# Side-chain changes in a minibinder against a metal-binding protein

Our target was a metal-binding protein, or possibly one domain of it: MQRPVHLDPRSPLVLDTLELGRRPGSTRTAQRTVAAPADLGTDVIGIPEGSDLELDLRLEAVMEGVLVTGSVRGRAVGECVRCLGEVVDDVDVSLTELYVYPERATAAAEAGDDEEDVRELEGDLVDLEPALRDAVVTALPFRPLCRPDCPGLCSECGAPLADDPDHSHETLDPRWSALSGLVSPVDETKES

Our starting minibinder was: SAPLYQARLALRLVKQYAYAFEVYLQGAQAGGEDVEPVKEAGRRDAAQVQRLVESVEDDPAPAVQETLRKTRRHLVRFRRRIAAARN

Computed backbone of the complex, before any changes:
């Protein structure tokens, strides 16, 4: 992956590590609320652009660079795969990423002995956005549900069954029509 | 491809989690602090990697399966390190 030519230190997802210094074991915390970037999440659930993200981060200088750890909190919004109702999911994900000093990047990649992306500092700047996107992906469900056992939609009218657990389109007297139950609704669709 | 991206993400994360675990373990040991909170965080991280692996483990693509094999190797080592860590 190509590194950006330069980072904007005023960008909300760029951290400046100048005051942390490079002495191994030095630590700093960074706590901030930022506006969520576009396209944060998956096709079916994500954190809306511009909504609040709370970052509670710890930076530690290590021999190879800066280790960033902590949490990212936000509110994801999506659509239940069963009933199409709104899903709101409070996200609290771990962020863990080593940013390597550029002069150490080749050695770090070779020590891994696998093809892997190594993130680098640009000067003293750290770009959190790629790592944040990865962290959010780990927290979001592939198949969002409004509740674990969502009953879905009524096959006859499309009404959400969770809102009306006694939902029915038949009266009690049609139950005596058990023999007429052999005439399924599917036959009605073929007659049209 | 989304399955390949997920598999590569799992591989990258288990390496990052293992690295962070060792940094925090060394800090706790050097400070004479209880290592159990570090081990608990490591176990949560390992469980997260396991979930990513499981989300794509049935994808037939050779690149996905090779990446998952590497990820599982790292995950086994990470879990062994967590279990072995002592004050």
């Amino acid at each position: 992956m190509q590194r950006p030519v330069h980072l904007d230190p005023r960008s909300p997802l760029v951290l400046d590590t100048l005051e942390l210094g490079r002495r191994p074991g030095s630590t700093r915390t960074a706590q901030r609320t930022v506006a969520a970037p576009a396209d944060l999440g998956t096709d079916v659930i994500g954190i809306p652009e511009g909504s609040d993200l709370e970052l509670d981060l710890r930076l530690e200088a290590v021999m190879e660079g800066v280790l960033v750890t902590g949490s990212v909190r936000g509110r994801a919004v999506g659509e239940c795969v069963r009933c199409l109702g709104e899903v709101v999911d409070d996200v609290d994900v771990s962020l863990t990423e080593l940013y390597v000093y550029p002069e150490r990047a080749t050695a770090a990649a070779e020590a891994g002995d696998d093809e892997e992306d190594v993130r680098e500092l640009e000067g003293d700047l750290v770009d959190l956005e790629p790592a944040l996107r990865d962290a959010v992906v780990t927290a979001l469900p592939f198949r969002p549900l409004c509740r674990p056992d969502c009953p879905g939609l009524c096959s006859e009218c499309g009404a959400p069954l969770a809102d009306d657990p006694d939902h029915s389109h038949e009266t009690l007297d049609p139950r005596w029509s058990a023999l007429s139950g052999l005439v399924s609704p599917v036959d009605e669709t073929k007659e049209s | 491809s989304a399955p390949l991206y997920q598999a590569r993400l799992a591989l990258r994360l288990v390496k990052q989690y293992a690295y962070a675990f060792e940094v925090y373990l060394q800090g706790a040991q050097a400070g004479g602090e209880d290592v159990e909170p570090v081990k608990e965080a490591g176990r949560r991280d390992a469980a997260q990697v396991q979930r990513l692996v499981e989300s794509v483990e049935d994808d037939p693509a050779p690149a996905v399966q090779e990446t998952l094999r590497k990820t599982r190797r790292h995950l086994v080592r990470f879990r062994r390190r967590i279990a072995a860590a002592r004050n």

Every structure and binding outcome here was predicted by computer rather than measured.

## Step 1: L13Q

We began with L13Q in the binder's first helix, where leucine only grazed the target's T138. In silico, affinity fell far below that of the template, meaning the best design so far.

Glutamine just brushed target A135 and T138, while binder Y19 lost target V62 and binder Q48 lost its hydrogen bond to target T138. A polar side chain here may have unsettled how the helices sat. Leucine stayed.

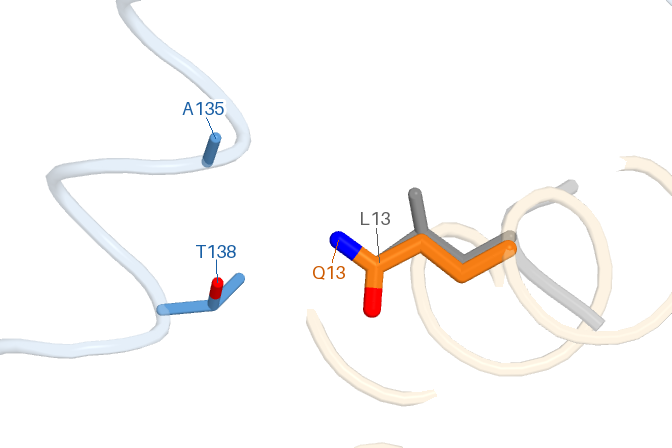
Here is L13Q, with the old side chain in gray, the new one in orange, and target A135 and T138 in blue. Dashes in these pictures mark polar contacts in a single prediction; the discussion ignores those that don't recur across predictions.

## Step 2: V23K

Further along that helix, V23K replaced a valine that rested against target V62 and L67. What followed for predicted binding was severe impairment.

The variant could not be placed reliably on the target. Presumably a long, charged side chain suited that hydrophobic patch poorly, and valine remained.

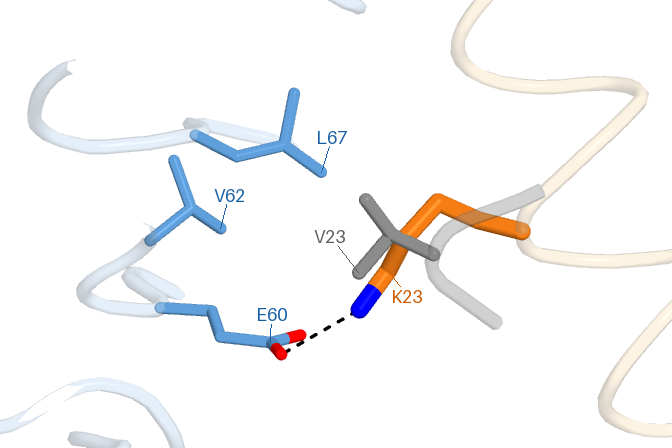
V23K is shown with target E60, V62 and L67.

## Step 3: Y24R

Next door, the binder's Y24 lay against target R58 and T69 and hydrogen-bonded to both. Once Y24R was made, the binder was expected to grip far more loosely than the template.

No trustworthy bound arrangement emerged. Losing the ring and bringing a positive charge toward target R58 could both have hurt. The change was dropped.

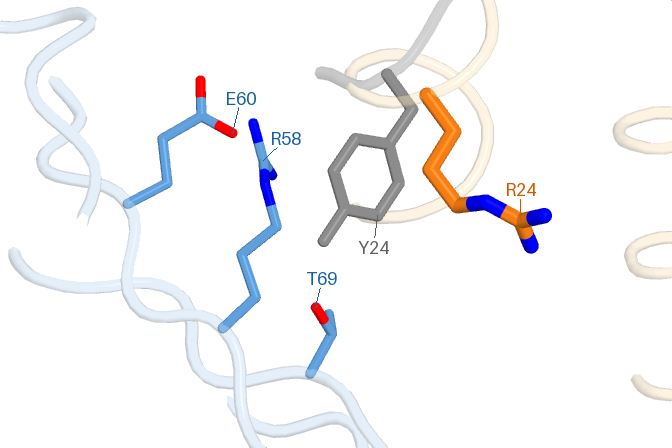
Y24R appears beside target R58, E60 and T69.

## Step 4: R12W

R12W removed a first-helix arginine that formed salt bridges with target E97 and D134 and leaned on the like-charged target R119. The variant's computed affinity declined steeply relative to the template.

Its position on the target was uncertain, but tryptophan could not have replaced those salt bridges, which offered a likely explanation. Arginine stayed.

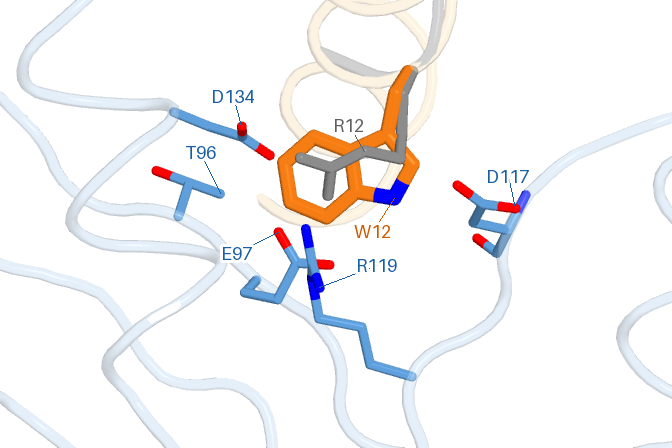
R12W is laid onto the earlier design's pose, near target E97, R119 and D134.

## Step 5: Q6F

Near the start of the first helix, Q6F changed a glutamine that scarcely reached target V137. The predicted consequence was enhanced binding.

Phenylalanine settled against target V137 and F142, probably burying hydrophobic surface that glutamine had left exposed. This variant became the template.

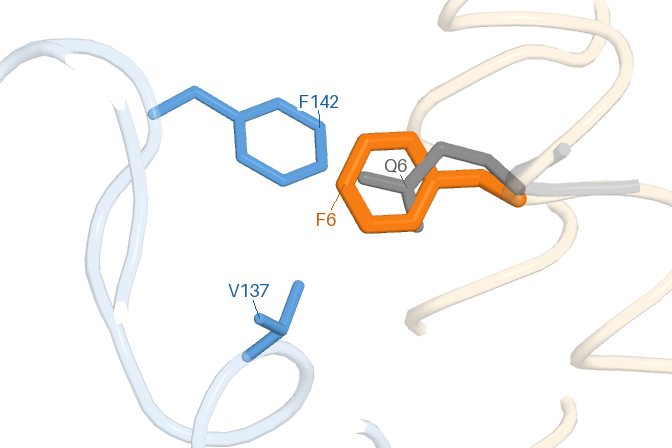
Here we see Q6F with target V137 and F142.

## Step 6: Y24H

Y24H returned to the binder tyrosine that packed against and hydrogen-bonded to target R58 and T69. With this change made, the binder was predicted to grip more tightly than the template.

Histidine kept contact with target T69 and took target E60 as its hydrogen-bond partner. A compact polar ring apparently suited this spot better than either tyrosine or the long, charged arginine. Y24H joined Q6F in the template.

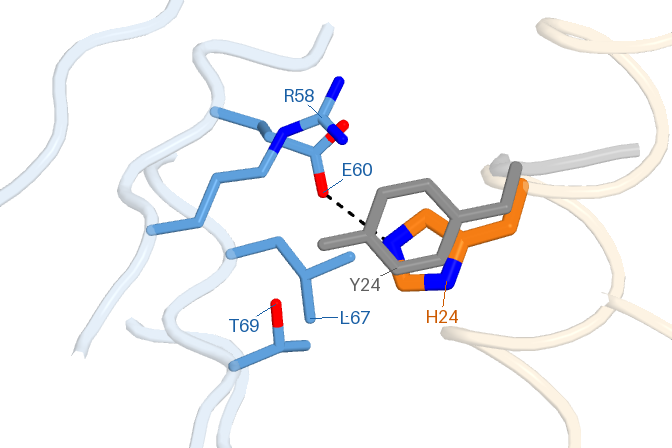
Y24H is drawn among target R58, E60, L67 and T69.

## Step 7: A41R

A41R took us to the binder's second helix, where alanine had no lasting contact with the target. In silico, affinity was on par with the template.

Arginine reached target S94 with a hydrogen bond. Perhaps that peripheral bond only repaid the cost of holding a flexible side chain still. Alanine was retained.

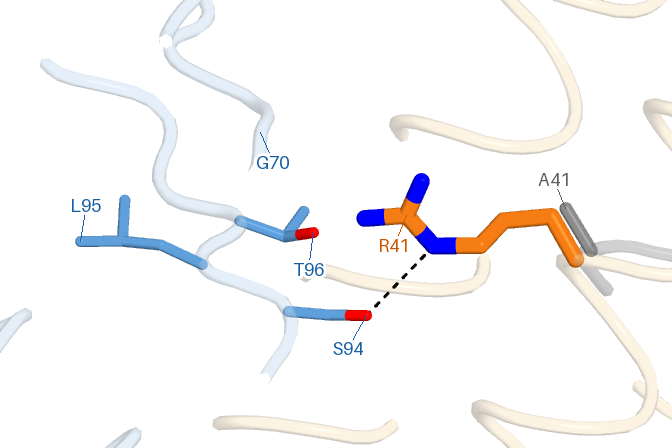
This view shows A41R with target G70, S94, L95 and T96.

## Step 8: Y19R

Back on the first helix, Y19R replaced a tyrosine that nestled against target V62, E64 and L98 and hydrogen-bonded to E64. What followed was a large loss in modelled binding.

Of those partners, arginine kept only L98, and binder R12 lost a hydrogen bond to the backbone of target D117. You might have expected a salt bridge to target E64, but none appeared. The ring and its hydroxyl seemed to matter, and tyrosine stayed.

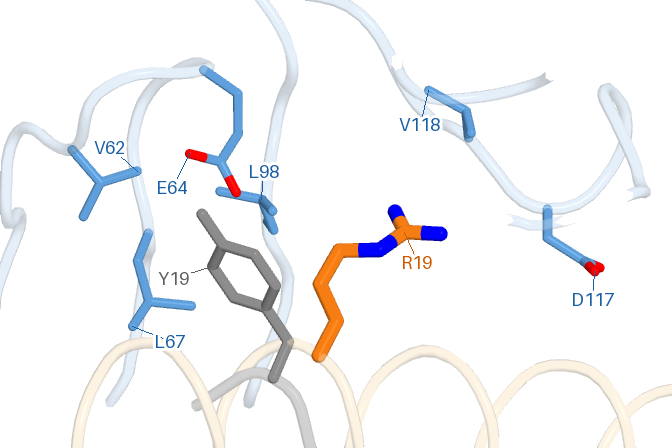
Y19R is shown near target V62, E64, L98 and D117.

## Step 9: A20E

The neighbouring binder residue, A20, sat against target L67. Once A20E was made, the predicted grip was much looser than the template's.

No dependable complex was obtained. Glutamate was probably too large and too charged for a close hydrophobic contact, and the change was set aside.

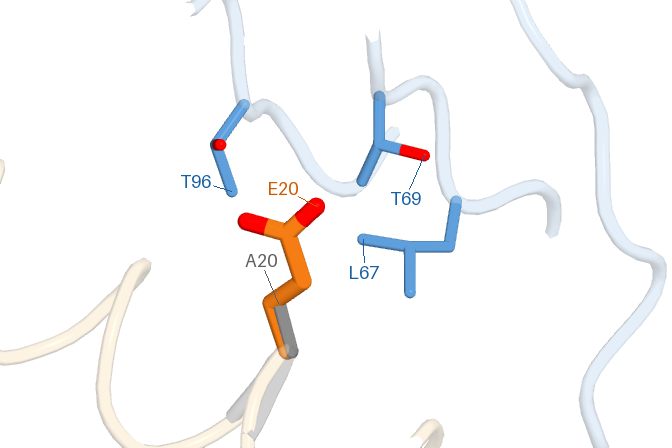
A20E is overlaid on the earlier design's pose, with target L67, T69 and T96.

## Step 10: Y5R

Y5R changed an early first-helix tyrosine that hydrogen-bonded to target D134. Computed affinity declined relative to the template.

Arginine lay against target V137 instead of pairing with that aspartate. Binder A2 and P3 picked up target F142, while binder Y19 lost target V62. The new contacts apparently did not make up for the losses, so the template stood.

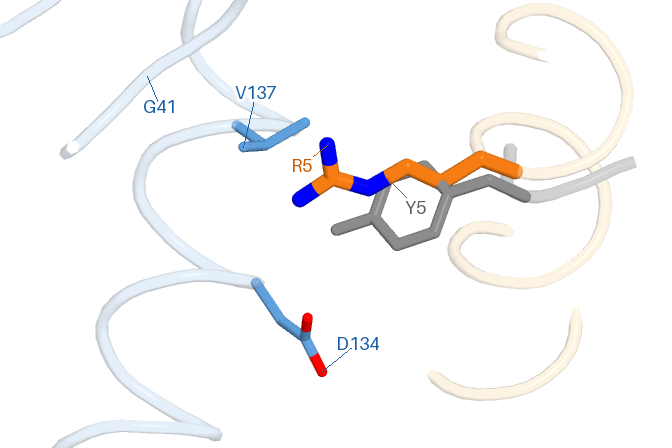
Y5R appears with target G41, D134 and V137.

## Step 11: L9V

One helical turn along, L9V shortened a binder leucine that touched target D134 and T138. The predicted result was stronger binding.

Valine kept both partners. Binder Y5 now packed against target D134 and V137, and binder F6 against target T138, although binder Y19 lost target V62 and binder Q48 lost a hydrogen bond to the target's T138 backbone. The smaller residue may have let its aromatic neighbours settle closer. L9V was carried forward.

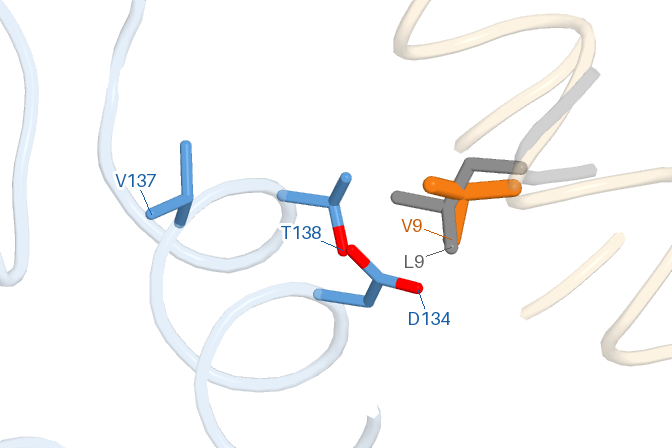
Here is L9V beside target D134, V137 and T138.

## Step 12: V9K

V9K then replaced that same valine, which rested on target D134 and T138. With lysine in place, the binder was expected to hold on more loosely than the template.

Lysine kept both contacts and even formed a salt bridge with D134, but its charge came close to target R119. Binder Y5 lost its packing on target D134, and binder V56 lost target F142. Repulsion and extra length plausibly outweighed the bridge. Valine stayed.

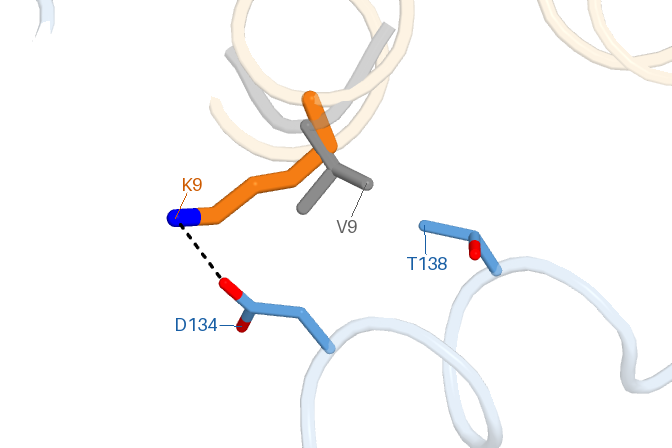
V9K is drawn with target D134 and T138.

## Step 13: Y19R

Y19R came up again on the newer template, where the tyrosine touched target E64 and L98 and hydrogen-bonded to E64. In silico, affinity dropped, though less sharply than in step 8.

Arginine merely skimmed target L98 and V118, while binder H24 gained target L67. A predicted loss on both templates suggested that the tyrosine's own contacts were valuable, and it was kept.

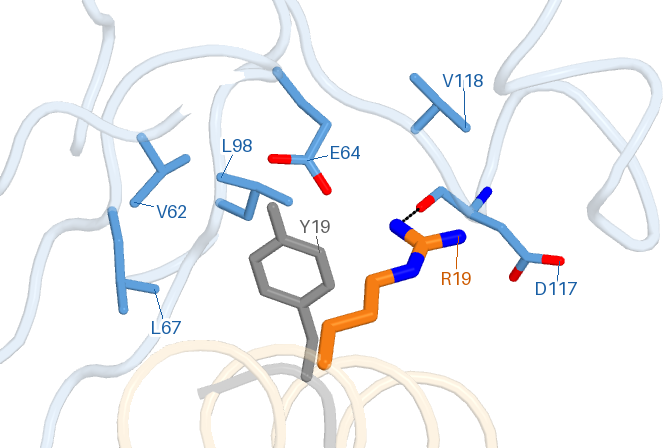
This close-up places Y19R among target E64, L67, L98 and V118.

## Step 14: R12D

R12D reversed the charge of the binder arginine that paired with target E97 and lay against target R119. What followed for computed binding was heavy impairment.

Aspartate made a backbone hydrogen bond with target E116, but sat near the negative charges of both E97 and E116, which probably repelled it. Elsewhere, binder Y19 gained target V62 and L67, and binder V56 lost target F142. The template was unchanged.

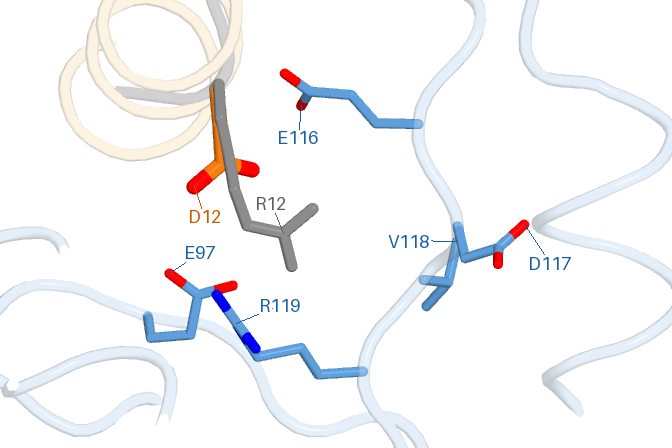
R12D is shown with target E97, E116 and R119.

## Step 15: A41R

A41R was also repeated, with the binder's second-helix alanine still lacking a steady partner. Once it was made, the binder was predicted to grip about as tightly as the template.

This time arginine only brushed target G70 and T96. Its shifting partners suggested that it had no firm anchor there, and the change was not adopted.

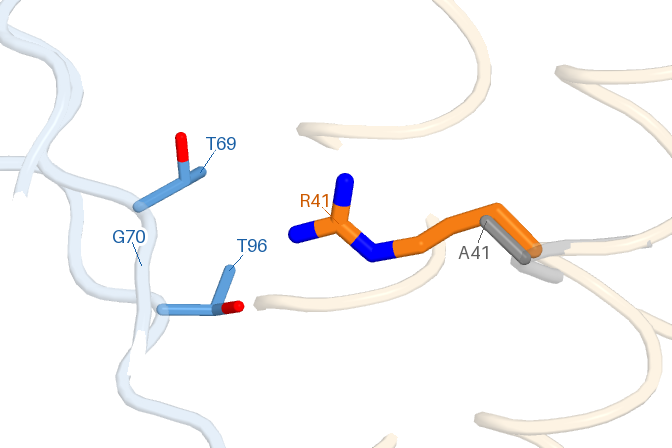
A41R appears beside target T69, G70 and T96.

## Step 16: Q16L

In the middle of the first helix, Q16L replaced a glutamine that lay on target T96 and E97 and hydrogen-bonded to the backbone of target L98. Modelled affinity roughly matched the template's.

Leucine kept the packing without the hydrogen bond. Binder K15 gained a salt bridge to target E116, and binder Y19 regained target V62, which may have balanced the loss. Glutamine remained.

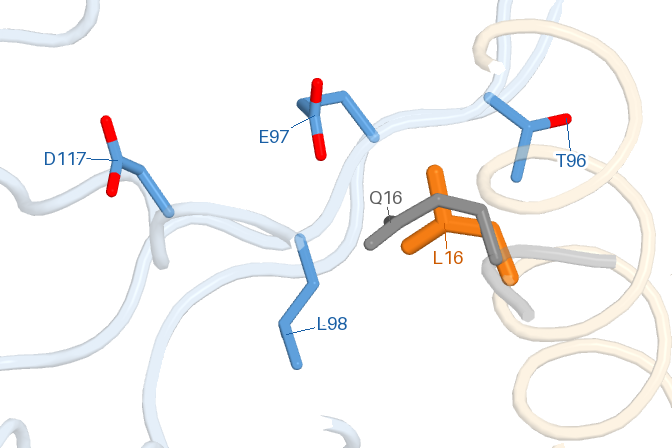
Here we see Q16L with target T96, E97 and L98.

## Step 17: R12Q

R12Q put a neutral, polar residue in place of the binder arginine that bridged to target E97 and touched target R119. The predicted effect was a major weakening of binding.

No reliable binding geometry emerged. With tryptophan, aspartate and glutamine all faring badly, the simplest reading was that this position needed a positive charge within reach of target E97. Arginine stayed.

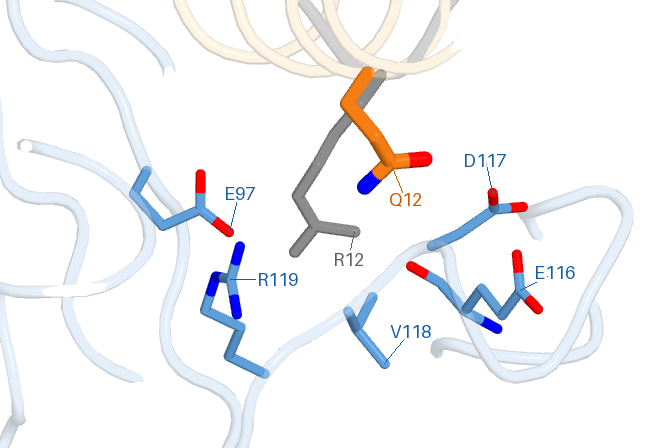
R12Q is superimposed on the earlier design's pose, near target E97, E116 and R119.

## Q6F/L9V/Y24H and what the predictions favored

The best-ranked design of the series carried Q6F/L9V/Y24H. Its interface was modelled with confidence, and its predicted binding was far better than the start's.

Its sequence was: SAPLYFARVALRLVKQYAYAFEVHLQGAQAGGEDVEPVKEAGRRDAAQVQRLVESVEDDPAPAVQETLRKTRRHLVRFRRRIAAARN

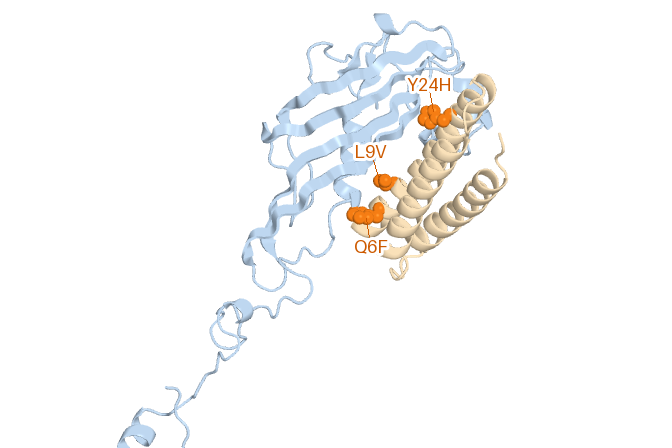
The whole complex shows the target in pale blue and the binder in pale orange, with the Q6F/L9V/Y24H side chains as orange spheres.

So what did this target want? In the predictions, the binder's first helix carried most of the interface, supported by L52, S55 and V56 on its second. Facing target D134, T138 and F142, the predictions favored aromatic residues at binder positions 5 and 6 and a compact hydrophobic one at 9. In the middle, they favored the binder's R12 paired with target E97, and leucine over glutamine at 13. Further along, they favored binder Y19 against target E64 and L98, the small nonpolar A20 and V23 on the patch formed by target V62 and L67, and histidine at 24 toward target E60.

Leucine at binder position 16 and arginine at 41 were tolerated without predicted gain. The things to avoid were giving up the binder's R12 and putting charged side chains at its positions 5, 9, 19, 20, 23 or 24. Each such change tried was predicted to weaken binding, even where an opposite charge lay nearby on the target.